The target is a bacterial ABM domain-containing protein.

Target sequence: MECFIFARFHARRGNESAVARALLEVVAPSREEPGCLSIHAFRSTRDPQLFYIHSRWKDEAAFENHAGLPHTVRFVGRVETLIDHPLEVTRAERIG

Starting antibody Fv, numbered sequentially along each chain: VH: EVQLVQSGAEVKKPGASVKVSCKASGYTLTYDDLYWVRQAPGQGLEWIGEIYPDSGETNFNEKFKSRATLTVDTSTSTAYLELSSLRSEDTAVYYCARDGEHGYWGQGTLVTVSS VL: DIQMTQSPSSLSASVGDRVTITCKASQNNGNGYAWFQQKPGKAPKGLIYSFNKPYSGVPSRFSGSGSGTDFTLTISSLQPEDFATYYCQQYKSLPLTFGQGTKVEIK

Predicted structure:
Amino acid sequence: MECFIFARFHARRGNESAVARALLEVVAPSREEPGCLSIHAFRSTRDPQLFYIHSRWKDEAAFENHAGLPHTVRFVGRVETLIDHPLEVTRAERIG
Amino acid sequence: EVQLVQSGAEVKKPGASVKVSCKASGYTLTYDDLYWVRQAPGQGLEWIGEIYPDSGETNFNEKFKSRATLTVDTSTSTAYLELSSLRSEDTAVYYCARDGEHGYWGQGTLVTVSS
Amino acid sequence: DIQMTQSPSSLSASVGDRVTITCKASQNNGNGYAWFQQKPGKAPKGLIYSFNKPYSGVPSRFSGSGSGTDFTLTISSLQPEDFATYYCQQYKSLPLTFGQGTKVEIK
Repeated sequence: MECFIFARFHARRGNESAVARALLEVVAPSREEPGCLSIHAFRSTRDPQLFYIHSRWKDEAAFENHAGLPHTVRFVGRVETLIDHPLEVTRAERIG
Repeated sequence: EVQLVQSGAEVKKPGASVKVSCKASGYTLTYDDLYWVRQAPGQGLEWIGEIYPDSGETNFNEKFKSRATLTVDTSTSTAYLELSSLRSEDTAVYYCARDGEHGYWGQGTLVTVSS
Repeated sequence: DIQMTQSPSSLSASVGDRVTITCKASQNNGNGYAWFQQKPGKAPKGLIYSFNKPYSGVPSRFSGSGSGTDFTLTISSLQPEDFATYYCQQYKSLPLTFGQGTKVEIK
């Protein structure tokens, strides 16, 4: 069953560009994983400190494999130094 | 099939520079970051640094930061490590490696620094 | 920097033996650990990532386990082609760091 991930990143003031860059650098290799169906990064149009990733995975196992890969693990370590709120990751199913 | 093919062995004198190439085939260099590791004779593995091909952003082990340069030419799918101010302690096999789900490494490039 | 300490530095074993190699990280680094195999004169080859997930094409006799700062590579039934040096690596924190290696010799 397909797995949908909503991730939310709130950049510490002054780190907005660094967060954006980190997001772009993780989505590119993630998109090439066999289990990745789609992945995109977003910035809020009203709050320049607020960013998101939405991704879609073949199943939960594909997402769990992704979460352990070097590009993902290093991305998480990098953004955790740049954000001022805990990283929020929500797994979801499609209802519409 | 993914391959990382490195340039041939080099012999250098102290104070010179060396530039090692790493050509990728079977994938686009813009997918994963690429890192470099060296191994002196009879010793373990030492990380030199990494480059993100899309942005050109680099990170270095502080030991090498003043002497190492990493670049990527995406039109030829080739990454480069340049190490300057060579010393005899820089004698090693230099590897490029891909950071992804397959753990691919180049075959290695022996750089010998001797007077 | 996170130090990775392997033990033993070398071992000898017979074909068919169960072999374990351990690695300790100086700090908890989550699941960001890998194991590599290097045969004489060859580049290292990935065996395990995320402490217990095999890289593609890795024989099932290779497995990883661990928690916290202590991690183990197990070869369930040693084969002649497993003569090599094994390295652990952490890959969450920069600089990336490797253990000093464990040389496995086949009797």

All structures and effects described here come from computation, not from experiment.

The first mutant combines light-chain S50->L in CDR-L2 with light-chain Y91->L in CDR-L3. S50 rests against target G68, while Y91 hydrogen-bonds to the G68 backbone and packs against target P70 and V73. The predicted verdict is strongly detrimental, and the starting design remains the parent. The mutant has no reliable pose. Leucine cannot supply tyrosine's hydrogen bond and may crowd position 50, but the two effects cannot be separated.

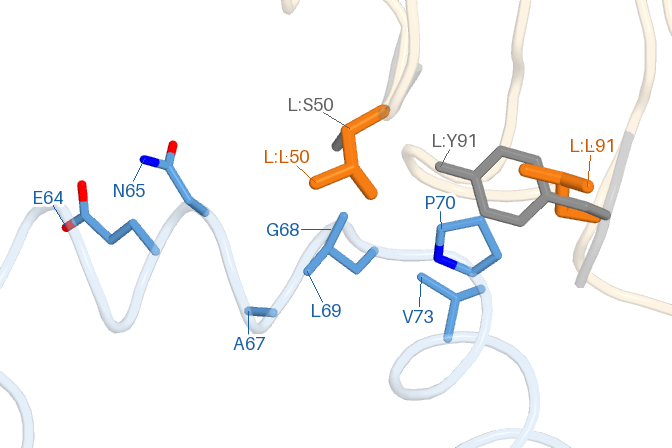
Light-chain Y91->L and S50->L overlaid on the parent's pose near target G68, P70 and V73, with old side chains gray, new ones orange and target residues blue. Here and below, any dashes link polar atoms that lie close in one sampled model; some don't hold up in repeat predictions, and the text doesn't count them.

Light-chain K53->S shortens a CDR-L2 side chain that lies against target N65. Predicted affinity goes down, so the parent stays. The model cannot place this mutant with confidence; serine is probably too short to reach N65.

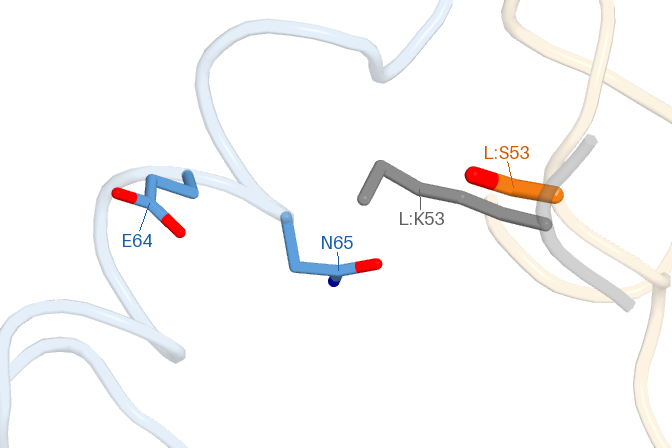
Light-chain K53->S beside target E64 and N65.

Light-chain Y49->N and L96->R come together. The framework residue Y49 covers target G68 and L69, and L96 in CDR-L3 touches target R74. Modelled engagement wanes, and both replacements are dropped. The pose is uncertain. Losing the aromatic cover could be responsible, as could bringing a positive charge up to R74.

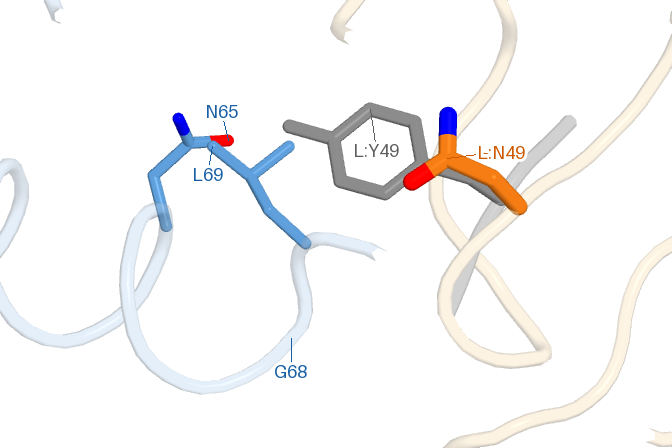
Light-chain Y49->N near target N65, G68 and L69.

Heavy-chain Y52->I replaces a CDR-H2 ring that packs against target E25. If the binder takes on this replacement, its engagement will likely stay about the same, so the parent is kept. Isoleucine touches both E25 and target R78, but heavy-chain E57 loses its salt bridge to R78 and light-chain L96 loses contact with target R74. The gain and losses may cancel.

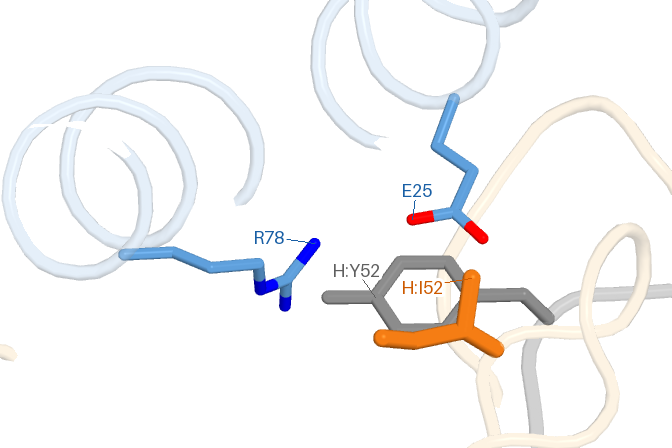
Heavy-chain Y52->I with target E25 and R78.

Light-chain S50->K puts a long, charged side chain where serine meets target G68. With it, the binder's predicted hold loosens sharply, and the parent is retained. No dependable pose emerges. Glycine lets a partner come very close, so position 50 may have room only for a small residue, which would also fit the earlier leucine mutant.

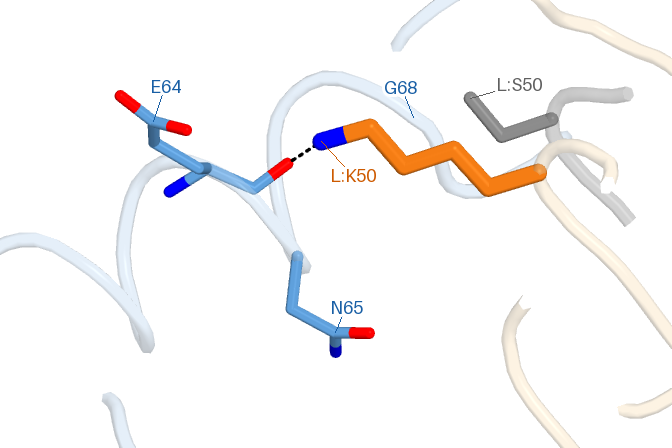
Light-chain S50->K near target E64, N65 and G68.

Light-chain Y91->M exchanges the tyrosine that contacts target G68, P70 and V73 for a flexible, nonpolar residue. Computed affinity stands below the parent's, and the replacement is discarded. The contacts cannot be assigned reliably, but hydrophobicity alone seems insufficient without the ring and its hydroxyl.

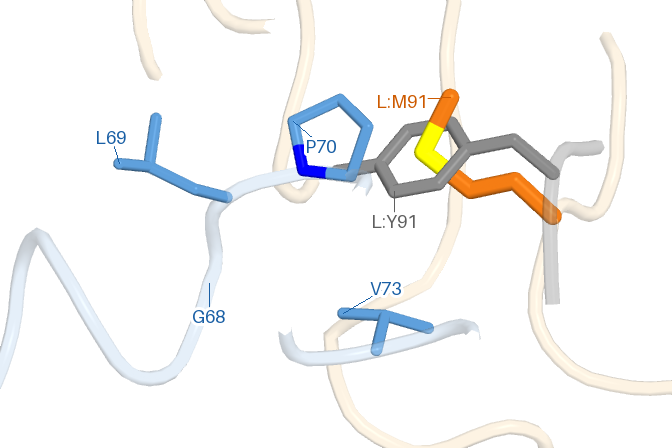
Light-chain Y91->M among target G68, L69, P70 and V73.

The next mutant pairs heavy-chain E101->D with light-chain K92->R. E101 in CDR-H3 touches target P34 and L69, and K92 in CDR-L3 leans on target V73. The pair is predicted to be detrimental and is not carried forward. Its placement is unresolved. Both charges are preserved, so reach or shape may matter, though neither replacement can be singled out.

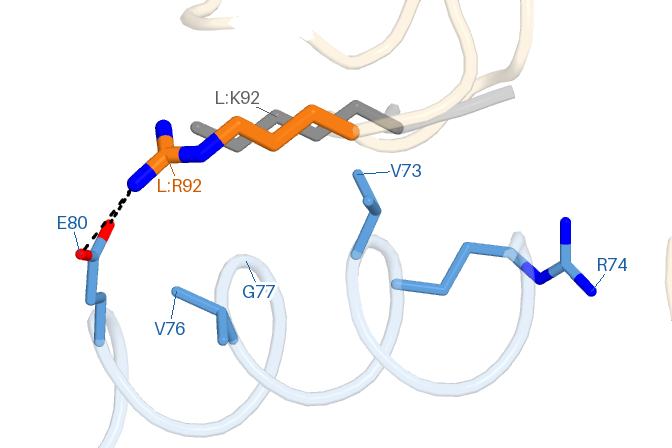
Light-chain K92->R near target V73, R74, G77 and E80.

Heavy-chain Y52->K accompanies light-chain G32->Y. Y52 lies against target E25, while G32 in CDR-L1 only grazes target V73. Predicted affinity falls steeply, leaving the parent in place. There is no trustworthy pose to inspect. Lysine could in principle pair with E25, but a tyrosine may not fit in the space left by glycine, and either change could be at fault.

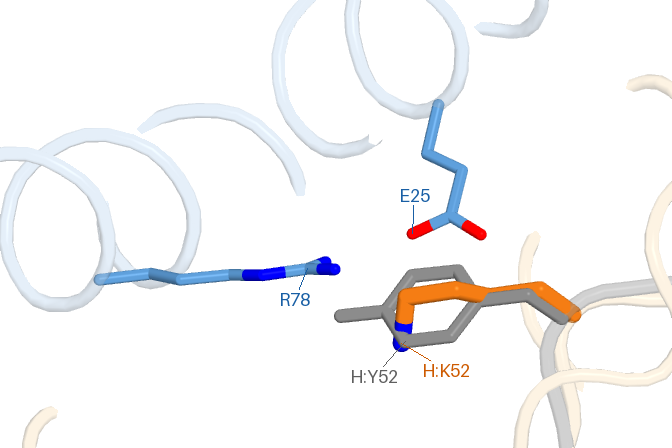
Heavy-chain Y52->K overlaid on the parent's pose, with target E25 and R78.

Heavy-chain D99->Y replaces a CDR-H3 aspartate that touches target P70 and forms a salt bridge with target R74. Modelled engagement intensifies, and this mutant becomes the parent. Y99 packs against P70, H71 and R74, and heavy-chain D54 and S55 gain contacts with target E25, although light-chain L96 loses touch with R74. A broad ring probably suits the proline, histidine and arginine surfaces well enough to outweigh the lost charge pair.

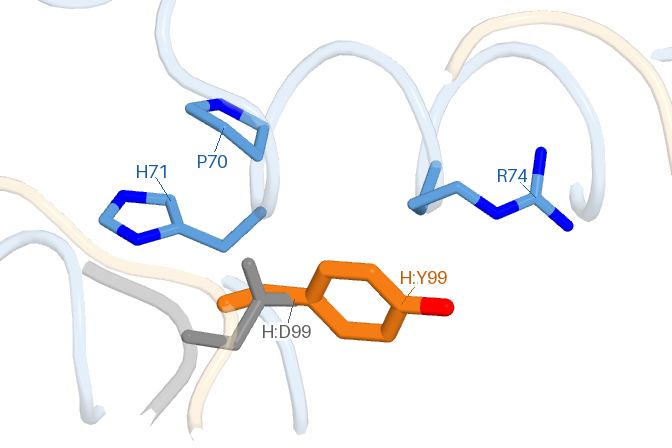
Heavy-chain D99->Y with target P70, H71 and R74.

Heavy-chain Y99->E puts an acid in place of the ring that now meets target P70, H71 and R74. With this replacement, engagement will likely be impaired, so Y99 stays. Glutamate touches P70 and restores the salt bridge to R74, but misses H71. Among other shifts, heavy-chain R98 loses its salt bridge with target E32. Packing appears to be worth more than charge pairing at position 99.

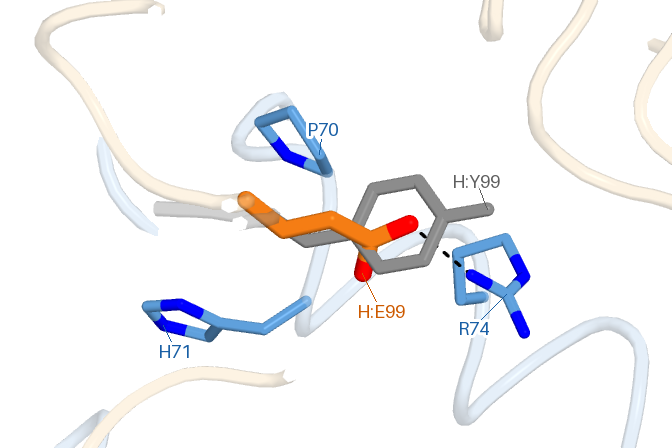
Heavy-chain Y99->E with target P70, H71 and R74.

Heavy-chain Y99->R places a positive charge against the same three target residues. The predicted hold loosens greatly, and the parent is unchanged. The model finds no convincing pose. Arginine probably gives up the ring's fit while also repelling target R74.

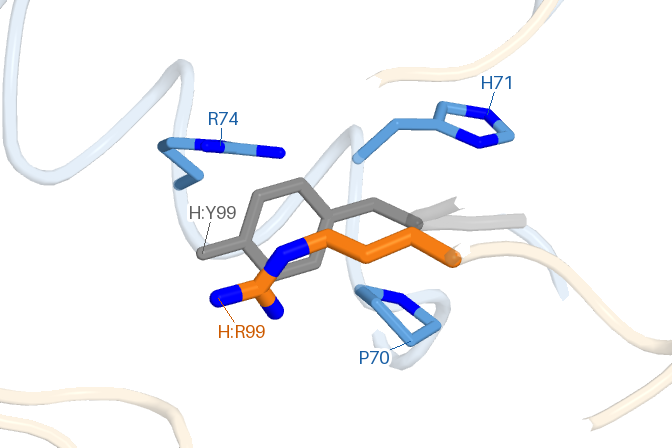
Heavy-chain Y99->R near target P70, H71 and R74.

Heavy-chain G100->Q adds a side chain at a CDR-H3 position that just brushes target L69, P70 and H71. Computed affinity stands far below the parent's, so glycine is kept. The binding arrangement is uncertain. There may be no room for glutamine, or the loop may need a backbone shape that glycine adopts most easily.

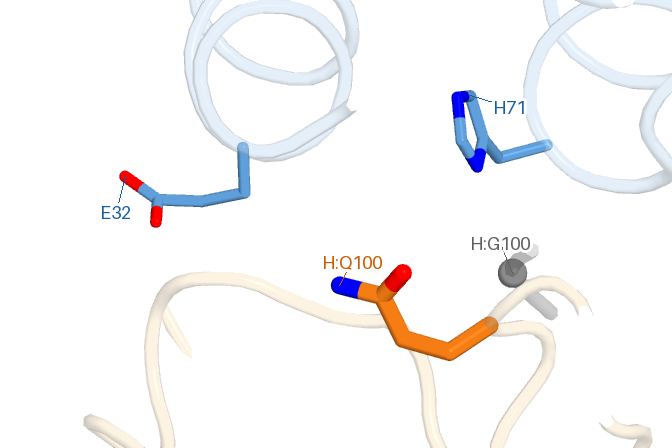
Heavy-chain G100->Q near target E32 and H71.

Light-chain Y91->N offers a small polar group in place of the tyrosine that hydrogen-bonds to target G68 and covers P70 and V73. The prediction is strongly detrimental, and the parent stands. Again the pose is unreliable. Together with the methionine and leucine mutants, this suggests that the site needs both the packing of a ring and a hydrogen-bonding group with enough reach.

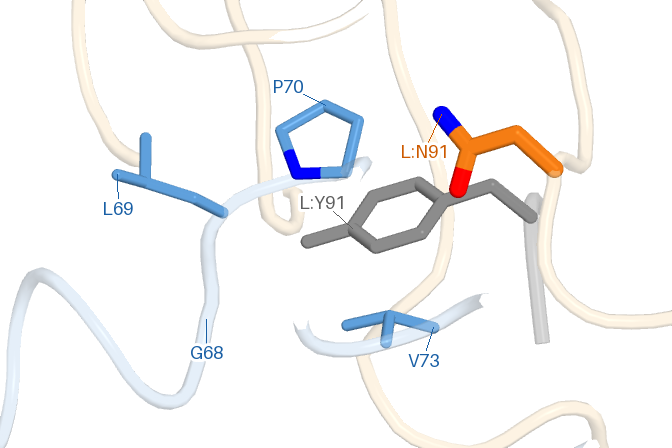
Light-chain Y91->N among target G68, L69, P70 and V73.

Heavy-chain D32->F is combined with light-chain G32->A. D32 in CDR-H1 skims target P29, and G32 has no consistent target contact in this parent. Predicted affinity rises greatly, and the double mutant becomes the parent. F32 packs against target A28, P29 and E32, while A32 lightly touches V73. Light-chain Y55 gains contact with target L69, and light-chain Y91 gains a backbone hydrogen bond with R74. Heavy-chain E50 loses its salt bridge to R74, and heavy-chain D54 and S55 lose contacts with E25. Covering a largely nonpolar helical patch while removing an acid near E32 is a plausible explanation, but neither replacement is tested alone.

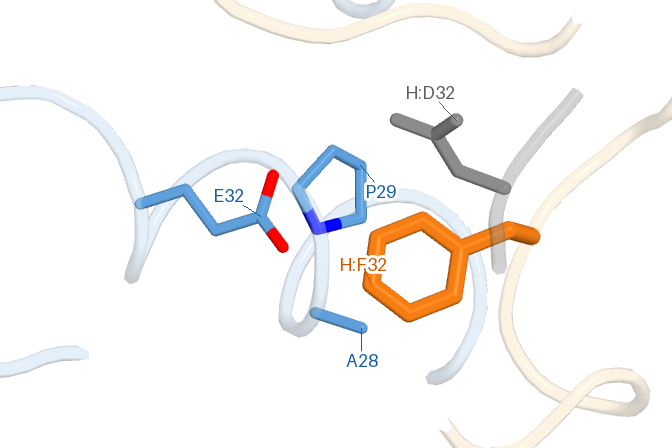
Heavy-chain D32->F with target A28, P29 and E32.

Heavy-chain S55->D and light-chain L94->E introduce two acids. S55 in CDR-H2 touches target R21, and L94 in CDR-L3 touches target R74. Modelled engagement persists essentially unchanged, so the parent is retained. Each acid keeps its contact and forms a salt bridge with its arginine, and heavy-chain E50 regains its bridge to R74. The cost of stripping water from these charges may offset what the pairs provide.

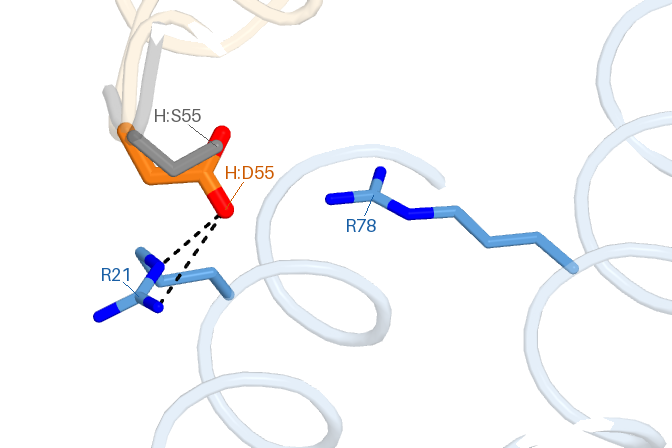
Heavy-chain S55->D near target R21 and R78.

The best design overall carries heavy-chain D32->F and D99->Y with light-chain G32->A. It has a confidently modelled interface and is predicted to bind far better than the starting antibody.

Final sequence: VH: EVQLVQSGAEVKKPGASVKVSCKASGYTLTYFDLYWVRQAPGQGLEWIGEIYPDSGETNFNEKFKSRATLTVDTSTSTAYLELSSLRSEDTAVYYCARYGEHGYWGQGTLVTVSS VL: DIQMTQSPSSLSASVGDRVTITCKASQNNGNAYAWFQQKPGKAPKGLIYSFNKPYSGVPSRFSGSGSGTDFTLTISSLQPEDFATYYCQQYKSLPLTFGQGTKVEIK

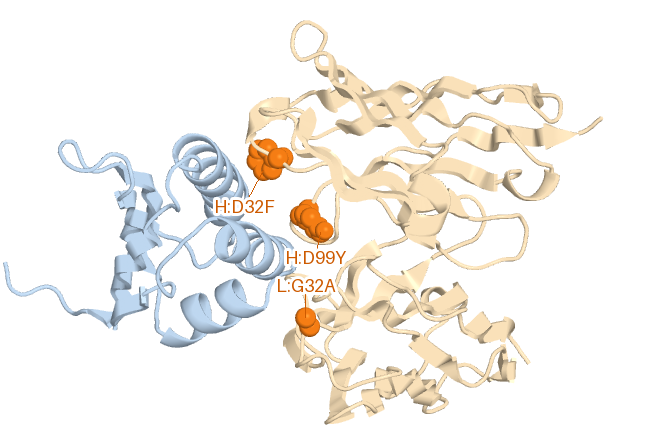
The final complex, with the target pale blue, the binder pale orange and the side chains that differ from the start shown as orange spheres.

For this target, the predictions favor aromatic side chains against its helical surfaces. These are tyrosine at heavy-chain 99 over target P70, H71 and R74, tyrosine at light-chain 91 reaching the target G68 backbone, and phenylalanine at heavy-chain 32 over target A28, P29 and E32, this last supported only together with light-chain A32. Light-chain Y49 covering target G68 and L69, the long light-chain K53 reaching target N65, and heavy-chain R98 paired with target E32 complete the favored arrangement. Heavy-chain 52 tolerates either tyrosine or isoleucine.

The predictions also favor keeping light-chain S50 and heavy-chain G100 small, and they argue against positive charge facing target R74 or trading the key rings for charged or smaller residues. Extra salt bridges to target R21 and R74 bring no clear predicted gain, so close-fitting packing appears to matter more.